Student: The target is bacterial N-acylneuraminate cytidylyltransferase.

Target sequence: MKKTITAIVPVKGNSTRLPNKNILPFGETNLLIHKLRQLKQVEEITDIIVSSDSDIMLKMAEEEGVTAMKRPEKYANESVPFGMFLEYICKEVPNEHIMWACATSPLVEPYLYRKAIATYFEKLNEGYDSLITCCPFQTYLMDDNGPVNFKMGLEHKNSEQLPMLYHFTNGINLAPKDKIIEWHYNYGPKAYKLIVNKREAADIDDVYDYVSAKAMYQMNEGEEI

Starting binder: MREVILEAFKDELEVMLDYGSEEFDEEDFRELLEMFADMVGDDEELKAEFEELTEEYEEARGR

Modelled complex:
Amino acid sequence: MKKTITAIVPVKGNSTRLPNKNILPFGETNLLIHKLRQLKQVEEITDIIVSSDSDIMLKMAEEEGVTAMKRPEKYANESVPFGMFLEYICKEVPNEHIMWACATSPLVEPYLYRKAIATYFEKLNEGYDSLITCCPFQTYLMDDNGPVNFKMGLEHKNSEQLPMLYHFTNGINLAPKDKIIEWHYNYGPKAYKLIVNKREAADIDDVYDYVSAKAMYQMNEGEEI
Amino acid sequence: MREVILEAFKDELEVMLDYGSEEFDEEDFRELLEMFADMVGDDEELKAEFEELTEEYEEARGR
């Protein structure tokens, strides 16, 4: 199996909960450019592609020396299933392995990409079909009908006694291109869960997420090697 | 809490100034104002700072 990887950075021109999310200031630049510069530090990545409906973001990609791929209008809205978009973009890219790398996970840093790639190829040899990042999640959950994962009264347990769950971070997804096309999804039923910490799991969806991620970045944790 | 709202608003305005009216029309600006006005609510100090930032933006884009 060839170990050639295309990193796809999917970005939309606008977002309903945080306008202009991918081009908001972050670090020395903005979220998109910051992510591209992180990915360029990862020698194991063969090719980097920005997929966008936004001419501004495509221009940023070109200025950073990465491939800009204009997203056809039909894939820019929800009238087409995500799996059909995945099939389309996988057929347009050259390499045998696809990494899904979101600009809205800005604290997924070069060392984690290198670790994920090394782990991915190791786990493929062990019968896994893909890799995803997950964060431990062990807390009380409620829905409209009451407790989901705990009991009230004398059977109440402390949160550390609850069954461990995982937050699917969507920070890194790695899978073989031909399998993504077959599954119509960017990971499979035998995905390996690479455990990440809360900083690495940060995902920007709203104002509070954005400012929180900026604060965590300024605290500067050392790069793992 | 209120510093978070104003910090994000400043950064949104910076984006709109950097790319200008060629990329962002009056509807984009109005939607941004409505979104942040809802977050600001009835906090009088936050309203004053929000309005000041809005005025600074309008002056800057008029150049």

Tutor: Every structure and binding outcome here is a computer prediction, not a measurement.

Student: What does V15Q/E58K do to the binder?

Tutor: Computed binding goes down sharply, and the mutant has no reliable placement on the target. The binder's Val15, in helix 1, lay against the target's Asn20, Ile23 and Leu24, while Glu58, in helix 3, had no lasting contact. One mutation makes a contact residue polar and the other reverses a charge, but their effects cannot be separated.

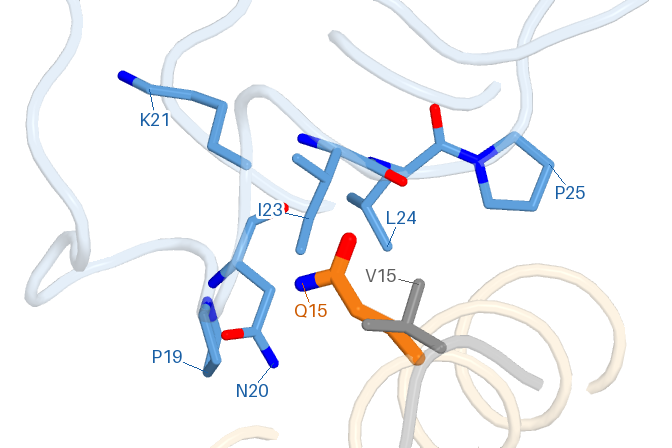
V15Q laid onto the earlier pose near target Asn20, Ile23 and Leu24, with the old side chain gray, the new one orange and target residues blue. Each close-up shows one of several predicted models, with close polar atoms joined by dashes; some don't hold up in repeat predictions, and the text doesn't count them.

Student: What about E12I, in helix 1?

Tutor: Computed binding goes up. Glu12 touched the target's Pro19 and Leu24 and hydrogen-bonded to its Asn20. Ile12 instead nestles among target Leu18, Leu24 and Tyr210, a greasy patch that probably suits a hydrocarbon better than a carboxylate. The pose also shifts, bringing the binder's Val4 against target Lys214 and Ala215 and drawing its Glu23, Phe24 and Met35 away from their former partners. This mutant becomes the parent sequence.

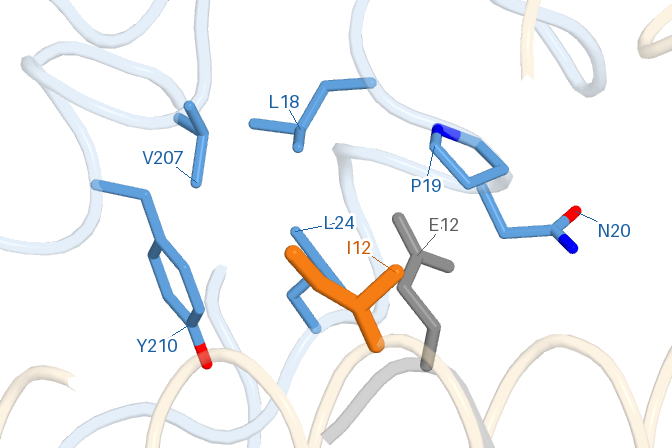
E12I with target Leu18, Leu24 and Tyr210.

Student: And A8Q, one turn earlier?

Tutor: It brings a large drop in computed binding. Ala8 sat against the target's Tyr210 and Lys214, and with glutamine there no dependable pose emerges. The likely reason is that the helix runs too close to the target for a long side chain.

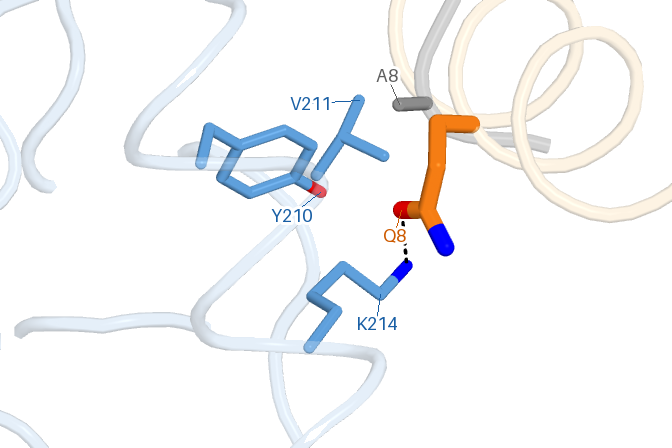
A8Q with target Tyr210, Val211 and Lys214.

Student: How does S21R fare, in the loop after helix 1?

Tutor: Computed binding goes down. Ser21 only grazed the target's Asn14, Pro19 and Asn20, and Arg21 finds no stable partner. The binder's Met35 reaches target Arg17, but its Val15 and the backbone of its Gly20 both lose target Asn20. The bulky residue may unsettle the loop.

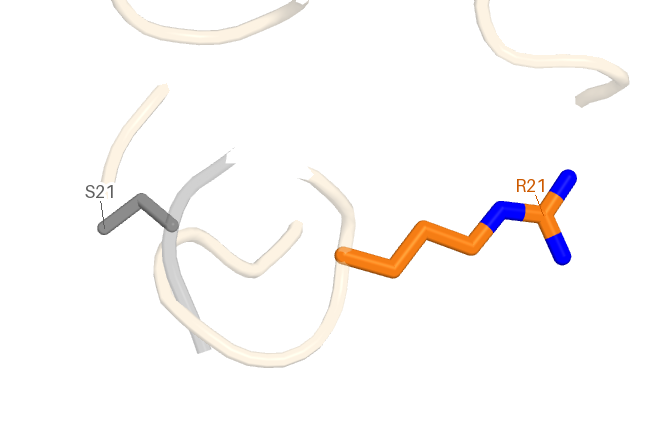
S21R, with the old binder laid onto the new pose and no target residue near enough to draw.

Student: What happens with D11E/D28T?

Tutor: Computed binding goes down steeply, leaving no trustworthy pose. Asp11, in helix 1, touched the target's Pro25, hydrogen-bonded to its Tyr210 and formed a salt bridge with its Lys214. Asp28, in helix 2, just brushed target Thr16. Lengthening one acid or removing the other could be responsible.

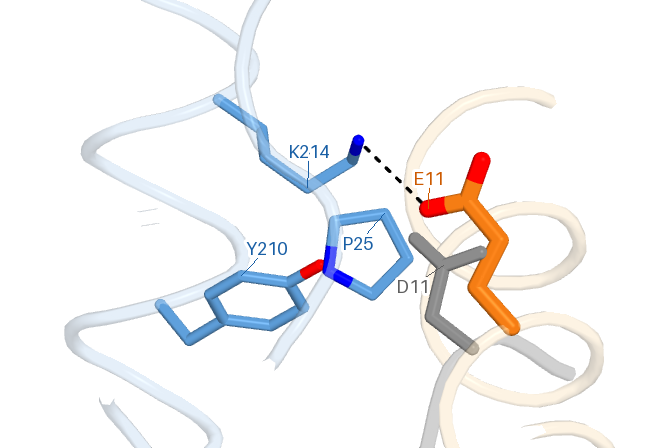
D11E with target Pro25, Tyr210 and Lys214.

Student: And E7K/F24M?

Tutor: For this mutant, computed binding goes down. Glu7, in helix 1, had a salt bridge to the target's Lys214 and a hydrogen bond to its Gln218. Lys7 makes neither and hardly reaches Lys214, plausibly because like charges repel. In the binder's loop, Met24 meets target Pro19 just as Phe24 did. Contacts with target Tyr210 and Asn20 are lost elsewhere, and neither mutation can be blamed alone.

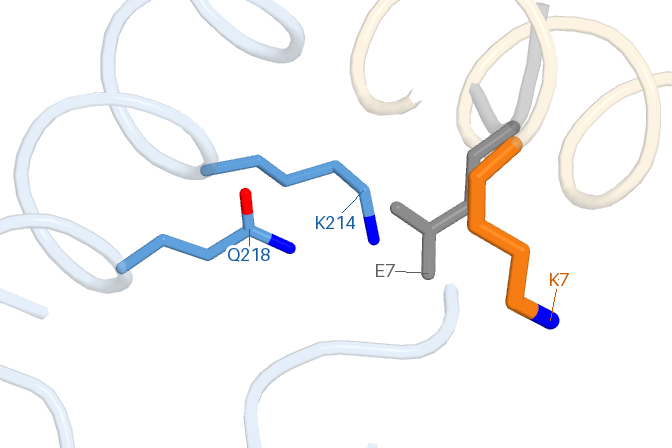
E7K with target Lys214 and Gln218.

Student: What does L32Y do in helix 2?

Tutor: It makes computed binding go up. Leu32 scarcely reached the target's Pro19. Tyr32 spreads across target Leu18, Pro19 and Leu24 and hydrogen-bonds to the Pro19 backbone, so a long ring with a polar tip seems to fit this loop well. The binder's Glu23 also engages target Asn20 and Ile56. Some helix 1 contacts go, including the salt bridge from Glu7 and the hydrogen bond from Asp11, but this is the new parent sequence.

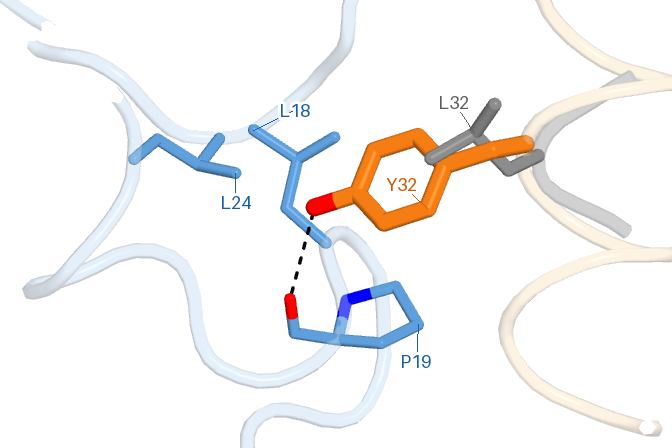
L32Y with target Leu18, Pro19 and Leu24, the old binder laid onto the new pose.

Student: How about D11E/E23V?

Tutor: Computed binding goes up, and both mutations are carried forward. Glu11 retains the contact with target Pro25 and the salt bridge to target Lys214. In the loop, Val23 gives up a side-chain hydrogen bond to target Asn20 but keeps the backbone one and still touches target Ile56. Valine may be the better neighbor for that isoleucine, though the credit is shared. Glu11 is evidently acceptable here, so the earlier fall may reflect D28T or the different parent sequence.

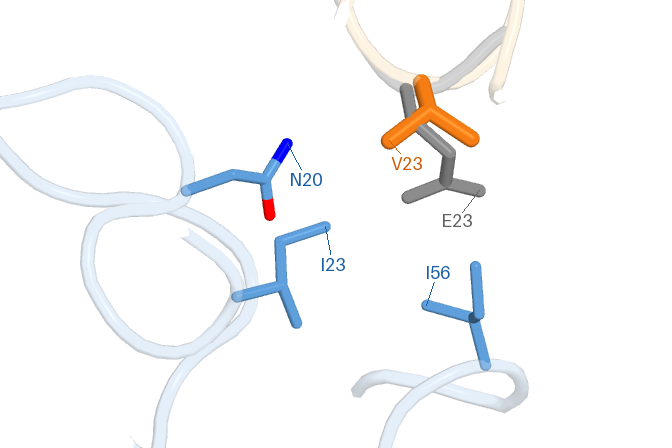
E23V with target Asn20, Ile23 and Ile56.

Student: What about E49L, in helix 3?

Tutor: Computed binding stays about level. Neither glutamate nor leucine makes a persistent target contact there, so the parent sequence keeps Glu49.

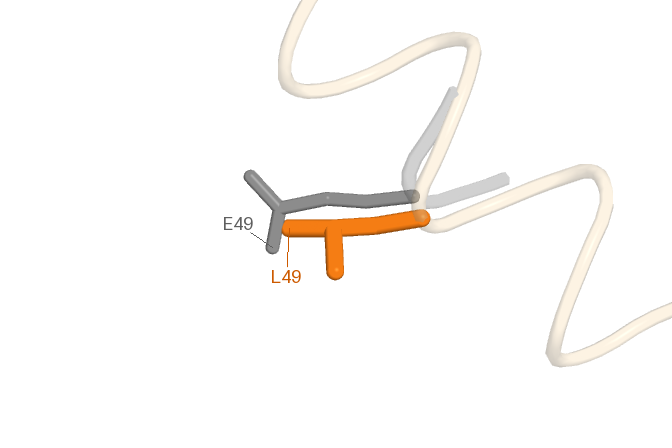
E49L, with no target residue close enough to be drawn.

Student: And F36Y, in helix 2?

Tutor: Computed binding goes down by a wide margin. Both rings rest on the target's Val207, while the binder's Met1 loses target Ala215 and its Glu7 loses the hydrogen bond to target Gln218. The contacts explain little of so large a fall, but a hydroxyl may be unwelcome on this nonpolar surface.

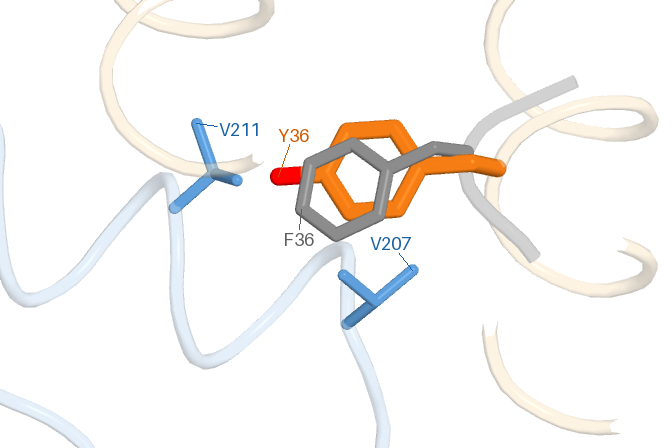
F36Y with target Val207 and Val211.

Student: What if two earlier mutations are reversed, with E11D/Y32L?

Tutor: Computed binding goes down a long way. Asp11 has the same target partners as Glu11, Pro25 and Lys214. Leu32, however, only skims target Leu18, losing Pro19, Leu24 and the backbone hydrogen bond. The binder's Met35 picks up target Arg17. Since L32Y helped by itself, losing the tyrosine is the likelier cause, though Asp11 may contribute.

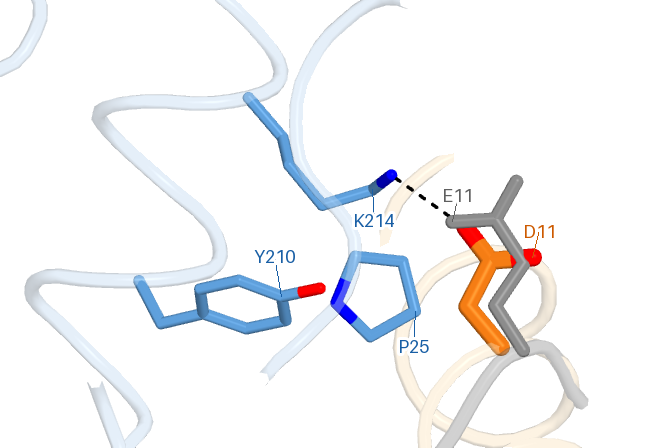
E11D with target Pro25, Tyr210 and Lys214.

Student: How does F36T turn out?

Tutor: There is a large fall in computed binding. Thr36 hardly meets the target's Val207, which Phe36 covered. The binder's Tyr32 now touches that valine, and its Glu7 again lets go of target Gln218. Taken with F36Y, this suggests that the position needs a side chain both large and wholly nonpolar.

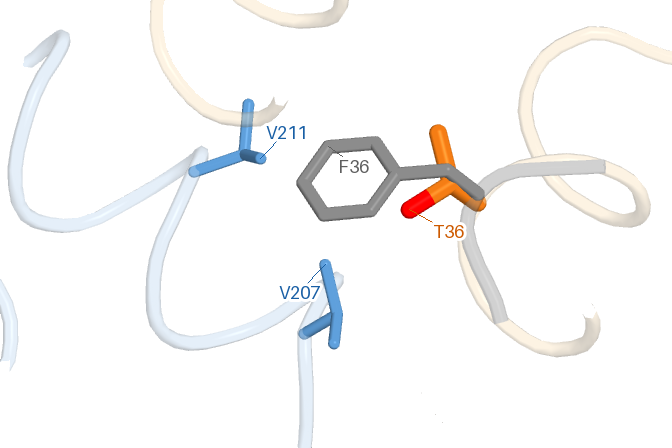
F36T with target Val207 and Val211.

Student: And Y19F/M35V?

Tutor: Computed binding goes down. At the end of helix 1, Phe19 keeps the tyrosine's contacts with target Ile23 and Met60 and adds Ile56. In helix 2, Val35 still touches target Val207 but no longer reaches Leu18 as Met35 did. The shorter reach could be the cost, but neither mutation appears alone.

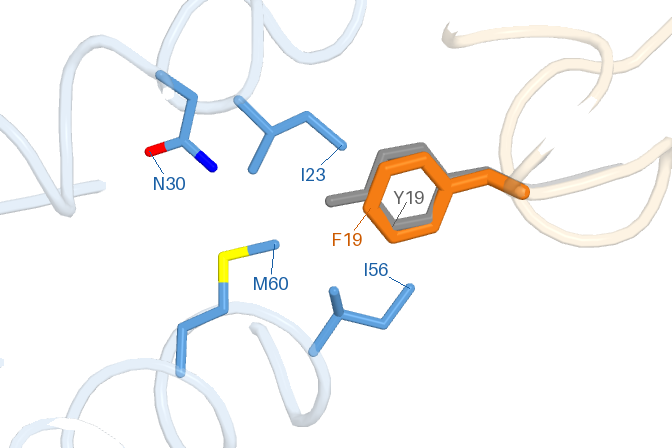
Y19F with target Ile23, Ile56 and Met60.

Student: What comes of D28Y/Y32R?

Tutor: Computed binding goes down heavily, and no convincing pose remains. Asp28 lay against the target's Pro19, and Tyr32 covered its Leu18, Pro19 and Leu24. Arginine brings a charge to that greasy patch, close to target Arg17, and a ring at position 28 might crowd the proline. Either could do the damage.

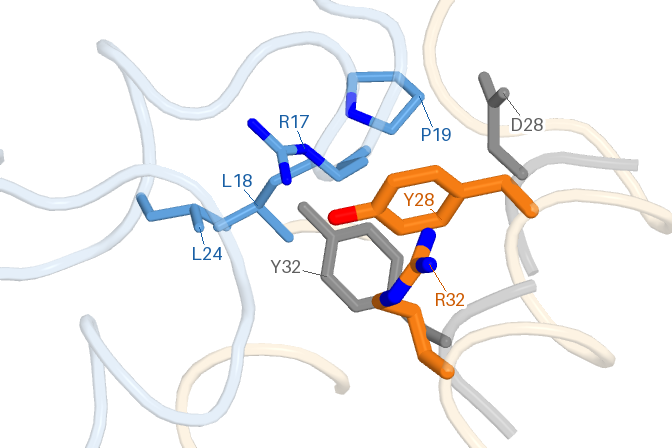
D28Y and Y32R with target Arg17, Leu18, Pro19 and Leu24.

Student: What about V15Q/Y19L?

Tutor: With this pair, computed binding goes up, giving a new parent sequence. Val15 touched the target's Pro25, and Gln15 keeps that contact while hydrogen-bonding to the backbone of target Ile23. Leu19 trades the tyrosine's contacts with target Ile23 and Met60 for Ile56. The binder's Val4 also gains target Val211, and its Ile12 gains Pro25. The amide and the smaller leucine may work together. Glutamine is thus not harmful in itself, and the first mutant may have suffered from E58K or from its different surroundings.

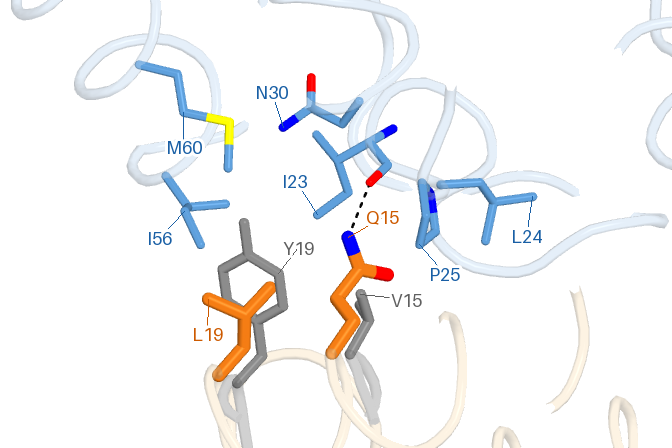
V15Q and Y19L with target Ile23, Pro25, Ile56 and Met60.

Student: And L19H?

Tutor: Computed binding goes down. Leu19 leaned on the target's Ile56, whereas His19 holds no lasting contact, presumably because its polar ring is a poor match for that hydrophobic spot. A new contact between the binder's Glu31 and target Pro19 does not make up for it.

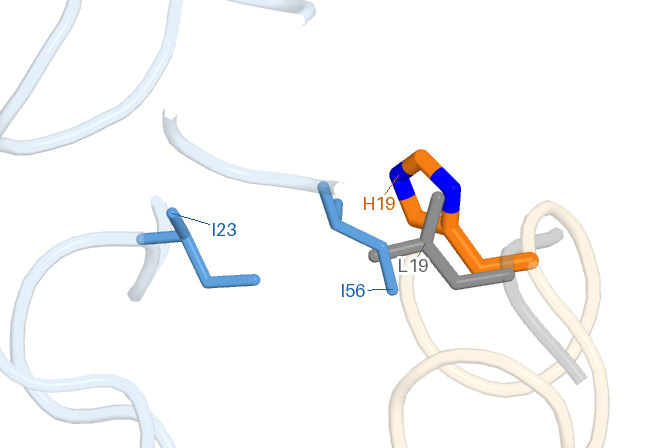
L19H with target Ile23 and Ile56.

Student: What does E7Q do?

Tutor: Computed binding is essentially unchanged. Gln7 hydrogen-bonds to the target's Gln218 just as Glu7 does, so the negative charge appears dispensable in this pose. The parent sequence keeps Glu7.

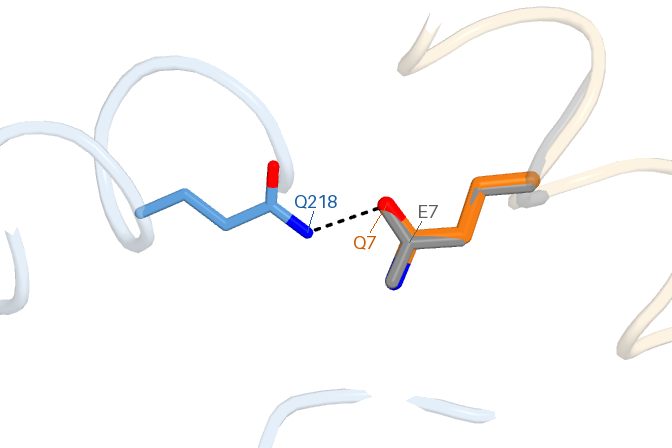
E7Q with target Gln218.

Student: Which design comes out best overall?

Tutor: The one carrying D11E/E12I/V15Q/Y19L/E23V/L32Y. Its computed binding is far above that of the start, and its interface is predicted with confidence.

Final binder: MREVILEAFKEILEQMLDLGSEVFDEEDFREYLEMFADMVGDDEELKAEFEELTEEYEEARGR

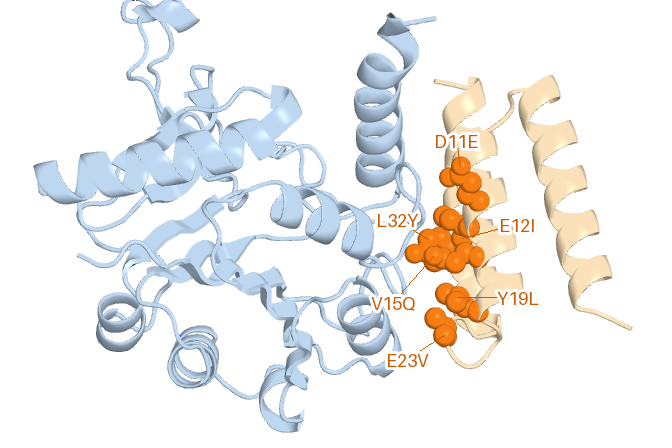
The final complex, with the target pale blue, the binder pale orange and the side chains that differ from the start as orange spheres.

Student: So what does this target want from a binder?

Tutor: The predictions favor nonpolar cover for two neighboring target surfaces, the loop from Leu18 to Pro25 and the helix from Val207 to Ala215. On the binder, that means a branched hydrophobe at 12, a tyrosine at 32 that also bonds to the loop's backbone, and phenylalanine at 36. The binder's Val4, Met35 and Met39 extend this cover, and its Leu19 and Val23 meet target Ile56.

Around that core, they favor an acid at binder position 11 for target Lys214 and a hydrogen-bonding group at 7 for target Gln218. Gln15 reaches the target backbone, though it helps only in a mutant that also has Leu19. Position 8 is best kept small.

They disfavor tyrosine or threonine at binder position 36, histidine at 19, arginine at 21 and a return to leucine at 32. Positive charges at 7 and 32 also look risky, although that evidence comes only from paired mutations.